Client: The target is the SPBc2 prophage-derived glycosyltransferase SunS.

Target sequence: MSQAQRATISAIIITKNEEQILPECLASLDWVDEIIVVDSGSTDNTIAIAEAAGAKVHVNAEWPGFGKQKQLAQSYATKDWVLAIDADEVITEELKNSILGVLADPPQNTLFILRRTTWVFGRFLKHSGWYDKIVRLYPRKLTGYNDALVHEKIIEPEGSTKQTLNGDMLHYSYRDLHQYLVKSAFYAKSWADGRQARGKKSSISQGILHALGCFLKMYVLKRGFLDGKQGFLIAVLSAHSTFVKYADLWIRANDSRAAK

Starting nanobody sequence: QVQLVESGGGLVQAGGSLRLSCTASGYFDSLLIMAWYRQAPGKERELVAAIGSRGRTNYADSVKGRFTISRDNTKNTVSLQMDSLKPEDTAVYYCNAIVFDRLTAESNSFWGQGTQVTVSS

This is the structural model for those sequences.
């Protein structure tokens, strides 16, 4: 059974302390021609796991932001196509077959969009704003990531087209409710830090209105009610997080100890 | 809980061969990676060879061409055929398995107790 004549593919992954999920990510990539891992200075078994899986591992502990770290990972890639995948993401068999199908006769100047579904408390969400479409498969020599510190994106060259592949990429974001709340609190604090640094203020009423808006957007507009009990739960938890970030900013302005 | 049982170590002359075997038992959803590590006295544990669930292998440079790792997924067994053994291959060899639990979405690493390989000159 020859697989000759398909375009070759490098998977690129950036890592930091991902020993819990990286093995599943890497197992889902056992069909790619090359795996590049750029590690940001892990202190757990992440590097050893990547090496055992046969990845080419490079360490760059001087964090340059997400965009530039992914650019660095791509710079080590040597194959025709790049599959950009996060350490907590898993390629399903269906998605693998879709990728191999297009690489058998790849269209010119085309970027491929993958659908990503996130595991939340026992269910992969298909609604609630948690079923993303993201460019993750592209010709190595055509394009790459922008310089963004966060929310990095693939640069879309003029004249390029995009196609969405069938099959899902699985995203294992949260292990349990406690981990969700810890991460949520970190993001709310970071949001308030940025607003405070720019002299912004908030009110408790603003927090309530944004939380209600967040819930209605996720549960009604994004049809979270179709994601079962998990859809309701994530909408409530996201609304709570939204309230907390505005409340934090208000507290900082009204309590000199909280301003630190 | 996952248990790993190693066998096949022993004493052998330089240039000889040994075959190590390790069987994983217990409950797990996916047995992702099985590997052999070794630790010589006074040295850190090092990867010797690893094999994924679909057969992708990786070898330490020092053993490429001499050692062959293989896996039987029906018996959850990993084997290491060690040929052209050298005195520097003397070490305790440890079986390692990485399993995935879909309920917790976590990987866990399990280790055998080790088997001694001694290569005399």
């Amino acid at each position: 059974m020859s697989q000759a004549q398909r375009a070759t593919i490098s998977a690129i992954i950036i890592t930091k302390n991902e020993e819990q999920i990286l093995p599943e990510c890497l197992a889902s990539l056992d069909w790619v021609d090359e795996i590049i891992v750029v590690d940001s200075g892990s202190t757990d078994n992440t590097i050893a796991i990547a090496e055992a899986a046969g990845a080419k591992v490079h360490v760059n502990a001087e964090w340059p932001g997400f965009g530039k770290q992914k650019q660095l990972a791509q710079s080590y890639a040597t194959k025709d196509w790049v599959l950009a995948i996060d350490a907590d993401e898993v390629i399903t068999e269906e998605l693998k077959n879709s990728i191999l199908g297009v690489l058998a006769d790849p269209p010119q100047n085309t970027l491929f969009i993958l659908r990503r579904t996130t595991w939340v408390f026992g269910r992969f969400l298909k609604h609630s704003g948690w079923y993303d479409k993201i460019v993750r498969l592209y010709p190595r020599k055509l394009t790459g990531y922008n310089d963004a510190l966060v929310h990095e994106k693939i640069i879309e060259p003029e004249g390029s087209t995009k196609q969405t592949l069938n099959g899902d990429m699985l995203h294992y974001s949260y292990r349990d409710l406690h981990q969700y709340l810890v991460k949520s609190a970190f993001y709310a604090k970071s949001w308030a830090d940025g607003r405070q640094a720019r002299g912004k203020k908030s009110s408790i009423s603003q927090g309530i209105l944004h939380a209600l808006g967040c819930f209605l957007k996720m549960y009604v507009l994004k049809r979270g009610f179709l994601d079962g009990k998990q859809g309701f739960l994530i909408a409530v938890l996201s609304a709570h997080s939204t309230f907390v970030k505005y409340a934090d900013l208000w507290i900082r302005a009204n309590d000199s100890r909280a301003a630190k | 809980q996952v248990q790993l049982v190693e066998s096949g170590g022993g004493l052998v002359q330089a240039g000889g061969s040994l075959r190590l075997s390790c069987t994983a038992s217990g409950y797990f959803d996916s047995l992702l990676i099985m590997a052999w590590y070794r630790q010589a006295p006074g040295k850190e544990r090092e990867l010797v060879a690893a094999i994924g669930s679909r057969g992708r292998t990786n070898y330490a440079d020092s053993v490429k061409g001499r050692f062959t790792i293989s896996r039987d997924n029906t018996k959850n067994t990993v084997s290491l055929q060690m040929d052209s053994l050298k005195p520097e291959d003397t070490a305790v060899y440890y079986c390692n398995a990485i399993v995935f639990d879909r309920l917790t979405a976590e990987s866990n690493s399990f280790w055998g107790q080790g088997t001694q390989v001694t290569v005399s000159s």

Consultant: All structures and binding effects discussed here are computed predictions, not measurements.

Client: With each chain numbered sequentially, binder Ser107 in CDR3 rests against target Gln20 and Pro23, hydrogen bonding to the Gln20 backbone through both its backbone and its side chain. How does S107H look for binding?

Consultant: Very poor; predicted binding deteriorates sharply. The mutant has no reliable pose, so its contacts are unknown. The ring is probably too large to sit where the hydroxyl does.

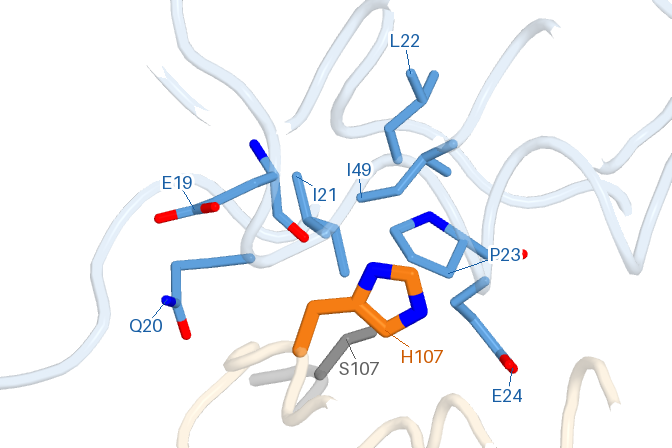
S107H laid onto the incumbent's pose, with the old side chain gray, the new one orange, and target residues including Gln20 and Pro23 blue. These views use one predicted model apiece and draw its polar contacts as dashes; the text goes by what most predictions agree on, which may be fewer bonds.

Client: Binder Arg102 in CDR3 only grazes target Trp119 and Tyr172. In which direction does R102W push binding?

Consultant: Steeply downward, in the prediction. No trustworthy complex emerges, and arginine's faint contacts do not explain so large a loss.

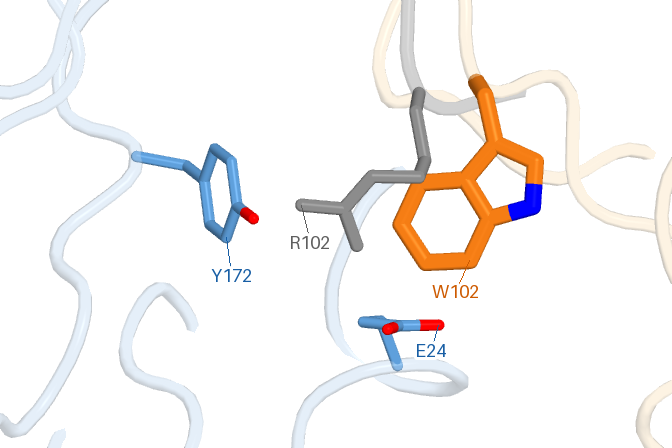
R102W with target Glu24 and Tyr172.

Client: Back at the binder serine that bonds to target Gln20, does S107A reduce affinity?

Consultant: Yes, predicted affinity seems to decrease, though less than with histidine. The pose is uncertain, but alanine essentially just removes the hydroxyl, which suggests that its hydrogen bond matters.

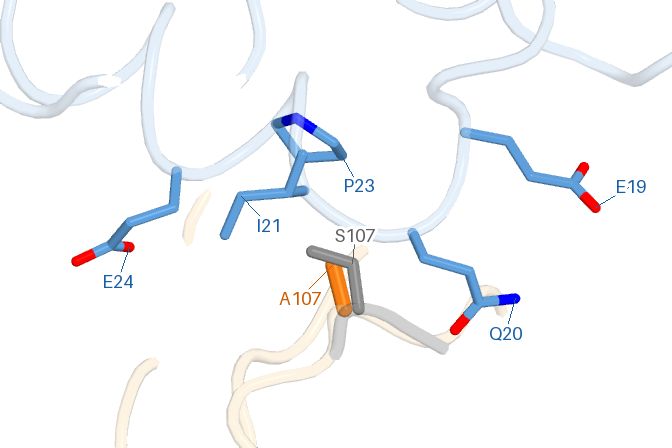
S107A with target Gln20, Ile21 and Pro23.

Client: Binder Asn58 in CDR2 hydrogen bonds to the backbone of target Glu51 and lies against Gly54. How does N58L look?

Consultant: Very poor; modelled binding falls a long way. The binder cannot be placed with confidence. Leucine is similar in size but lacks the amide, so the lost hydrogen bond is a likely cause.

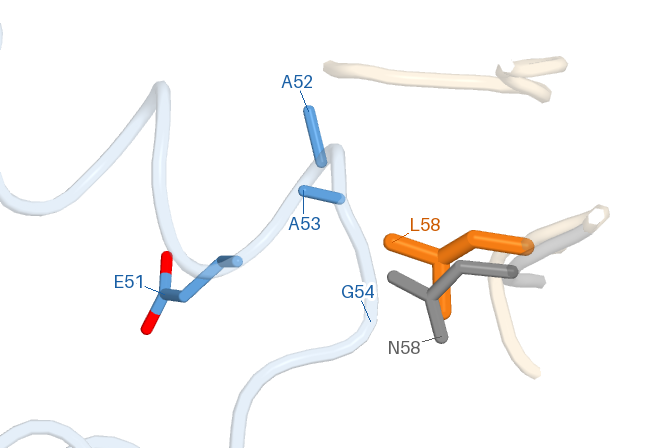
N58L with target Glu51 through Gly54.

Client: Binder Leu32 in CDR1 sits against Pro23, Glu24 and Ala27 on a target helix. Which way does L32P push binding?

Consultant: Far downward, by prediction, with no dependable pose. Proline probably cannot cover the helix as leucine does, and it may also distort the loop.

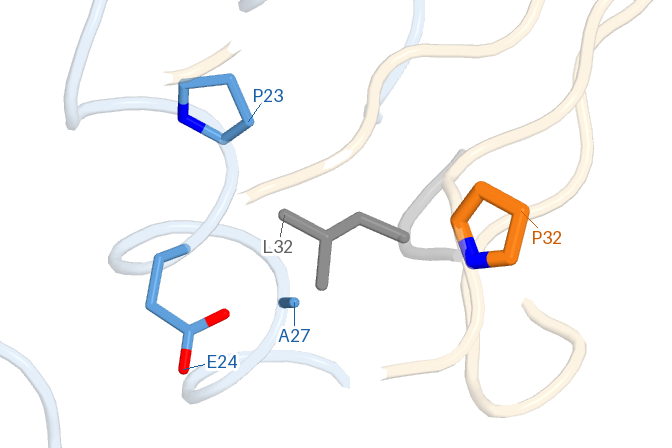
L32P laid onto the incumbent's pose, with target Pro23, Glu24 and Ala27.

Client: Does R102F, replacing the binder arginine that brushes target Trp119 and Tyr172, reduce affinity?

Consultant: Yes, computed affinity seems to drop greatly. As with tryptophan, the placement is unresolved. A strongly hydrophobic ring may be ill suited to this edge of the interface.

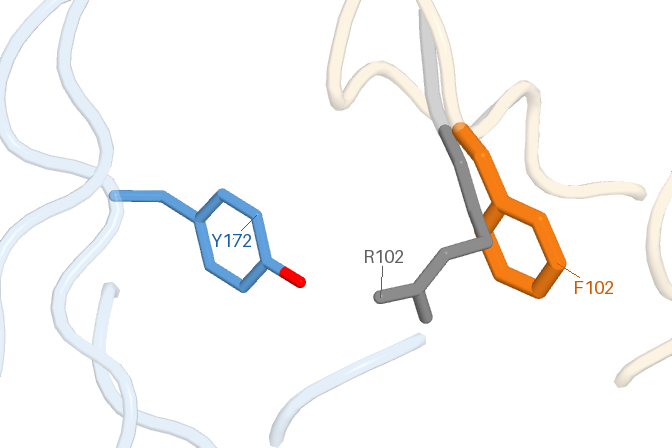
R102F with target Tyr172.

Client: How does R102Y look, at that same lightly engaged arginine?

Consultant: Unremarkable, with predicted binding about unchanged, so the starting design remains the incumbent. The tyrosine skims target Glu24 and Trp119. Evidently the positive charge is dispensable and a ring can be tolerated. Tyrosine's hydroxyl may suit a partly exposed site, but the contacts do not settle why it differs from the other aromatics.

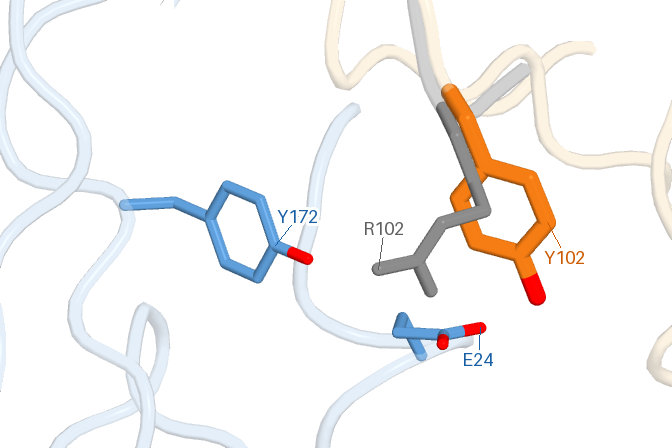
R102Y with target Glu24 and Tyr172.

Client: S107D replaces the binder serine tucked against target Gln20 and Pro23. In which direction does it push binding?

Consultant: Sharply downward in the model, leaving no credible pose. Aspartate cannot donate serine's hydrogen bond, and it brings negative charge near target Glu19 and Glu24. Together, the substitutions here suggest a need for a small, neutral donor.

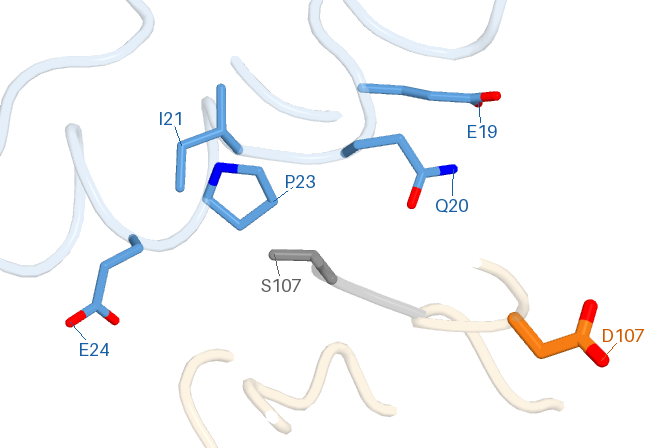
S107D laid onto the incumbent's pose, with target Glu19, Gln20, Pro23 and Glu24.

Client: Binder Phe100 in CDR3 nestles among target Ile21, Glu24 and Tyr172. Does F100S reduce affinity?

Consultant: Yes, predicted affinity seems to decrease a great deal. The new contacts cannot be established, but serine is presumably too small and polar to replace the ring's packing.

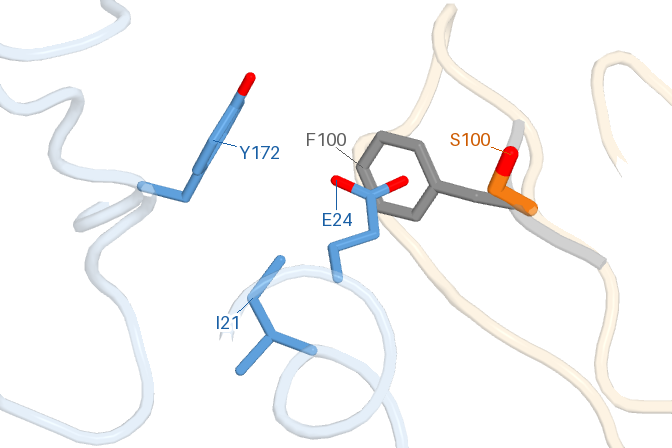
F100S with target Ile21, Glu24 and Tyr172.

Client: How does F100Y look, adding a hydroxyl to the ring that touches those same target residues?

Consultant: Very poor; expected binding deteriorates severely, again without a settled pose. The hydroxyl may crowd the site or be buried without a partner. The position appears to need both phenylalanine's shape and its nonpolar character.

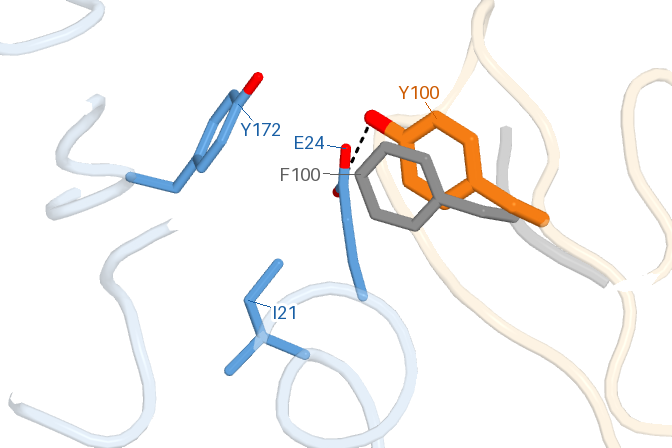
F100Y with target Ile21, Glu24 and Tyr172.

Client: Binder Ala50 in CDR2 meets target Ala52. Which way does A50K push binding?

Consultant: Strongly downward, the prediction says. No convincing arrangement appears. A close fit between alanines probably leaves no room for a long, charged side chain.

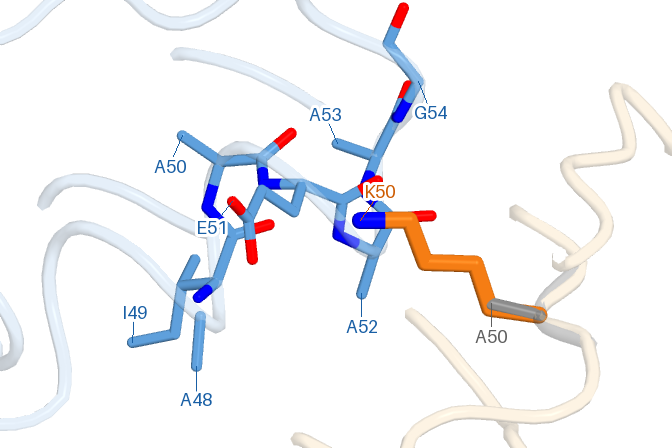
A50K laid onto the incumbent's pose, with target Ala48 through Gly54.

Client: Binder Ser53 in CDR2 has no lasting contact with the target. Does S53K reduce affinity?

Consultant: No, predicted affinity seems to increase, and this mutant becomes the incumbent. The lysine makes no persistent contact either, so contacts do not explain the gain. Longer-range attraction to this acidic target surface is one possibility.

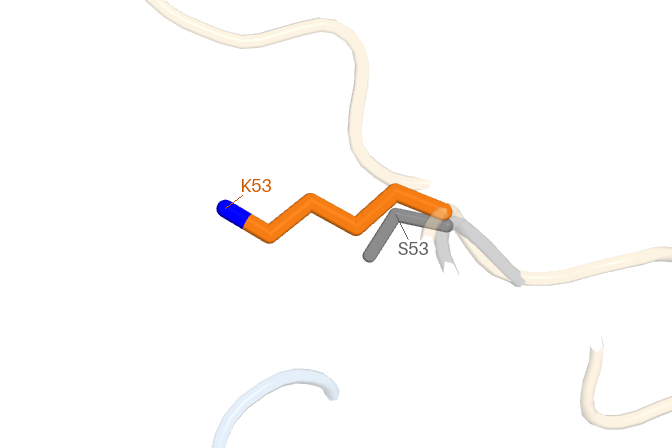
S53K, with no target residue near enough to be drawn.

Client: In this incumbent, binder Arg54 in CDR2 leans on target Asp30, forms a salt bridge with it, and hydrogen bonds to the backbone of target Ala27. How does R54L look?

Consultant: Promising: modelled binding improves, making S53K/R54L the incumbent. Leucine gives up the salt bridge and the Ala27 bond but still lies against Asp30, and the backbones of binder Lys53 and Leu54 now both hydrogen bond to that aspartate. The loop may be settling into a position where these bonds outweigh what arginine offers.

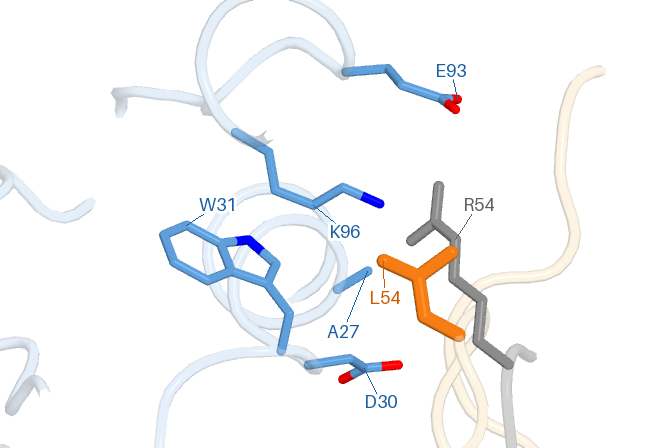
R54L with target Ala27, Asp30, Glu93 and Lys96.

Client: L32K replaces the binder leucine covering target Pro23, Glu24 and Ala27. In which direction does it push binding?

Consultant: Far downward, as computed, and the binding geometry becomes uncertain. Any attraction to Glu24 apparently fails to make up for leucine's nonpolar packing, whose loss could also explain the proline result.

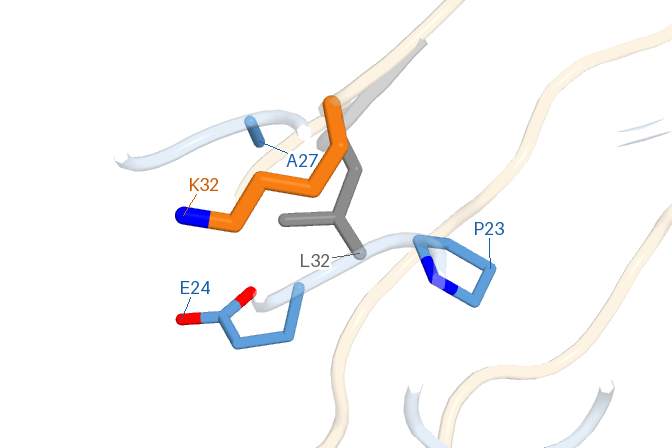
L32K with target Pro23, Glu24 and Ala27.

Client: Binder Asn58 now bonds to the backbones of target Glu51 and Ala52 while resting on Gly54. Does N58F reduce affinity?

Consultant: Yes, predicted affinity seems to decrease. The ring only brushes those residues. Elsewhere, binder Ile33 gains packing against target Ala53, and binder Arg56 gains a salt bridge to target Asp30 and a hydrogen bond to its backbone. These apparently do not compensate: as with leucine, losing the amide's bonds is the likely cost.

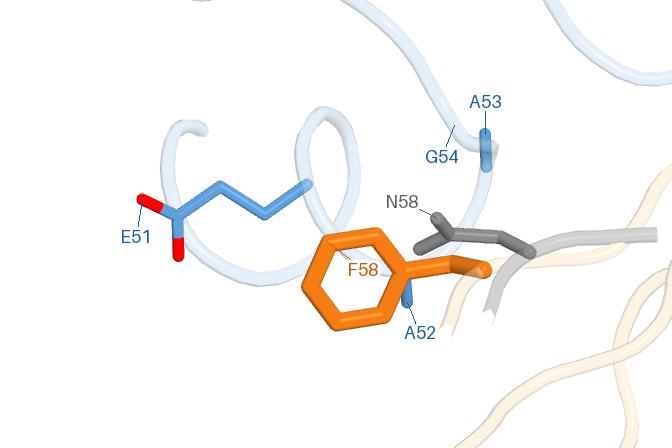
N58F with target Glu51 through Gly54.

Client: Binder Leu54 presses against target Asp30 and bonds to it through its own backbone. How does L54N look?

Consultant: Poor; computed binding deteriorates. Asparagine keeps both interactions and adds a side-chain hydrogen bond to Asp30. However, binder Lys53 loses its backbone bond to Asp30, and binder Arg56 loses its packing against target Ile35. Like arginine, a side chain that bonds to the aspartate may compete with the loop's backbone for it.

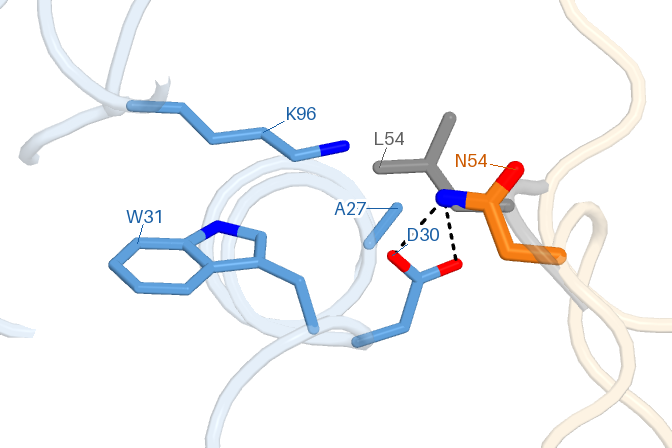
L54N with target Ala27, Asp30, Trp31 and Lys96.

Client: Binder Ile33 in CDR1 makes only glancing contact with target Ala53. Does I33L reduce affinity?

Consultant: No, predicted affinity seems to increase, and the mutation is kept. Leucine fits against both target Ala52 and Ala53. Moving the branch point farther from the backbone probably lets the same nonpolar bulk reach these small residues.

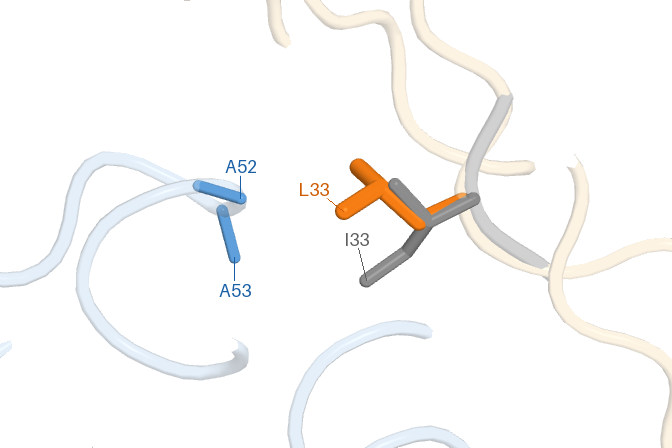
I33L with target Ala52 and Ala53.

Client: Which design is best overall?

Consultant: I33L/S53K/R54L, which is predicted to bind far better than the starting design and has a confidently modelled interface.

Final sequence: QVQLVESGGGLVQAGGSLRLSCTASGYFDSLLLMAWYRQAPGKERELVAAIGKLGRTNYADSVKGRFTISRDNTKNTVSLQMDSLKPEDTAVYYCNAIVFDRLTAESNSFWGQGTQVTVSS

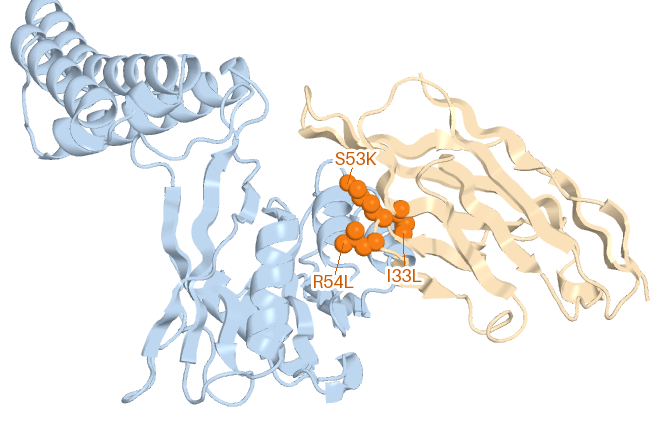
The whole final complex, with the target pale blue, the binder pale orange, and the side chains changed by I33L/S53K/R54L as orange spheres.

Client: What does this target want from a binder?

Consultant: The predictions favor closely fitted nonpolar side chains: binder Leu32 on the target helix at Pro23, Glu24 and Ala27, binder Phe100 among target Ile21, Glu24 and Tyr172, and binder Leu33 over target Ala52 and Ala53.

They also favor hydrogen bonds involving backbone. Binder Ser107 and Asn58 supply small polar groups that reach the target backbone, the first at Gln20 and the second at Glu51 and Ala52. Target Asp30 is best met by the CDR2 backbone, with lysine at binder position 53 and leucine at 54. Other modelled contacts, including binder Ile98 against target Pro23 and the salt bridge from binder Glu106 to target Arg175, remain untested by mutation.

On the binder, the predictions argue against proline or lysine at 32, a long charged residue at 50, hydrophobic replacements at 58, shrinking or hydroxylating Phe100, and replacing Ser107. Position 102 accepts arginine or tyrosine but not phenylalanine or tryptophan, so light contact does not make a position free to change. As position 54 suggests, a side-chain salt bridge or hydrogen bond can be worth less than the fit of the surrounding loop.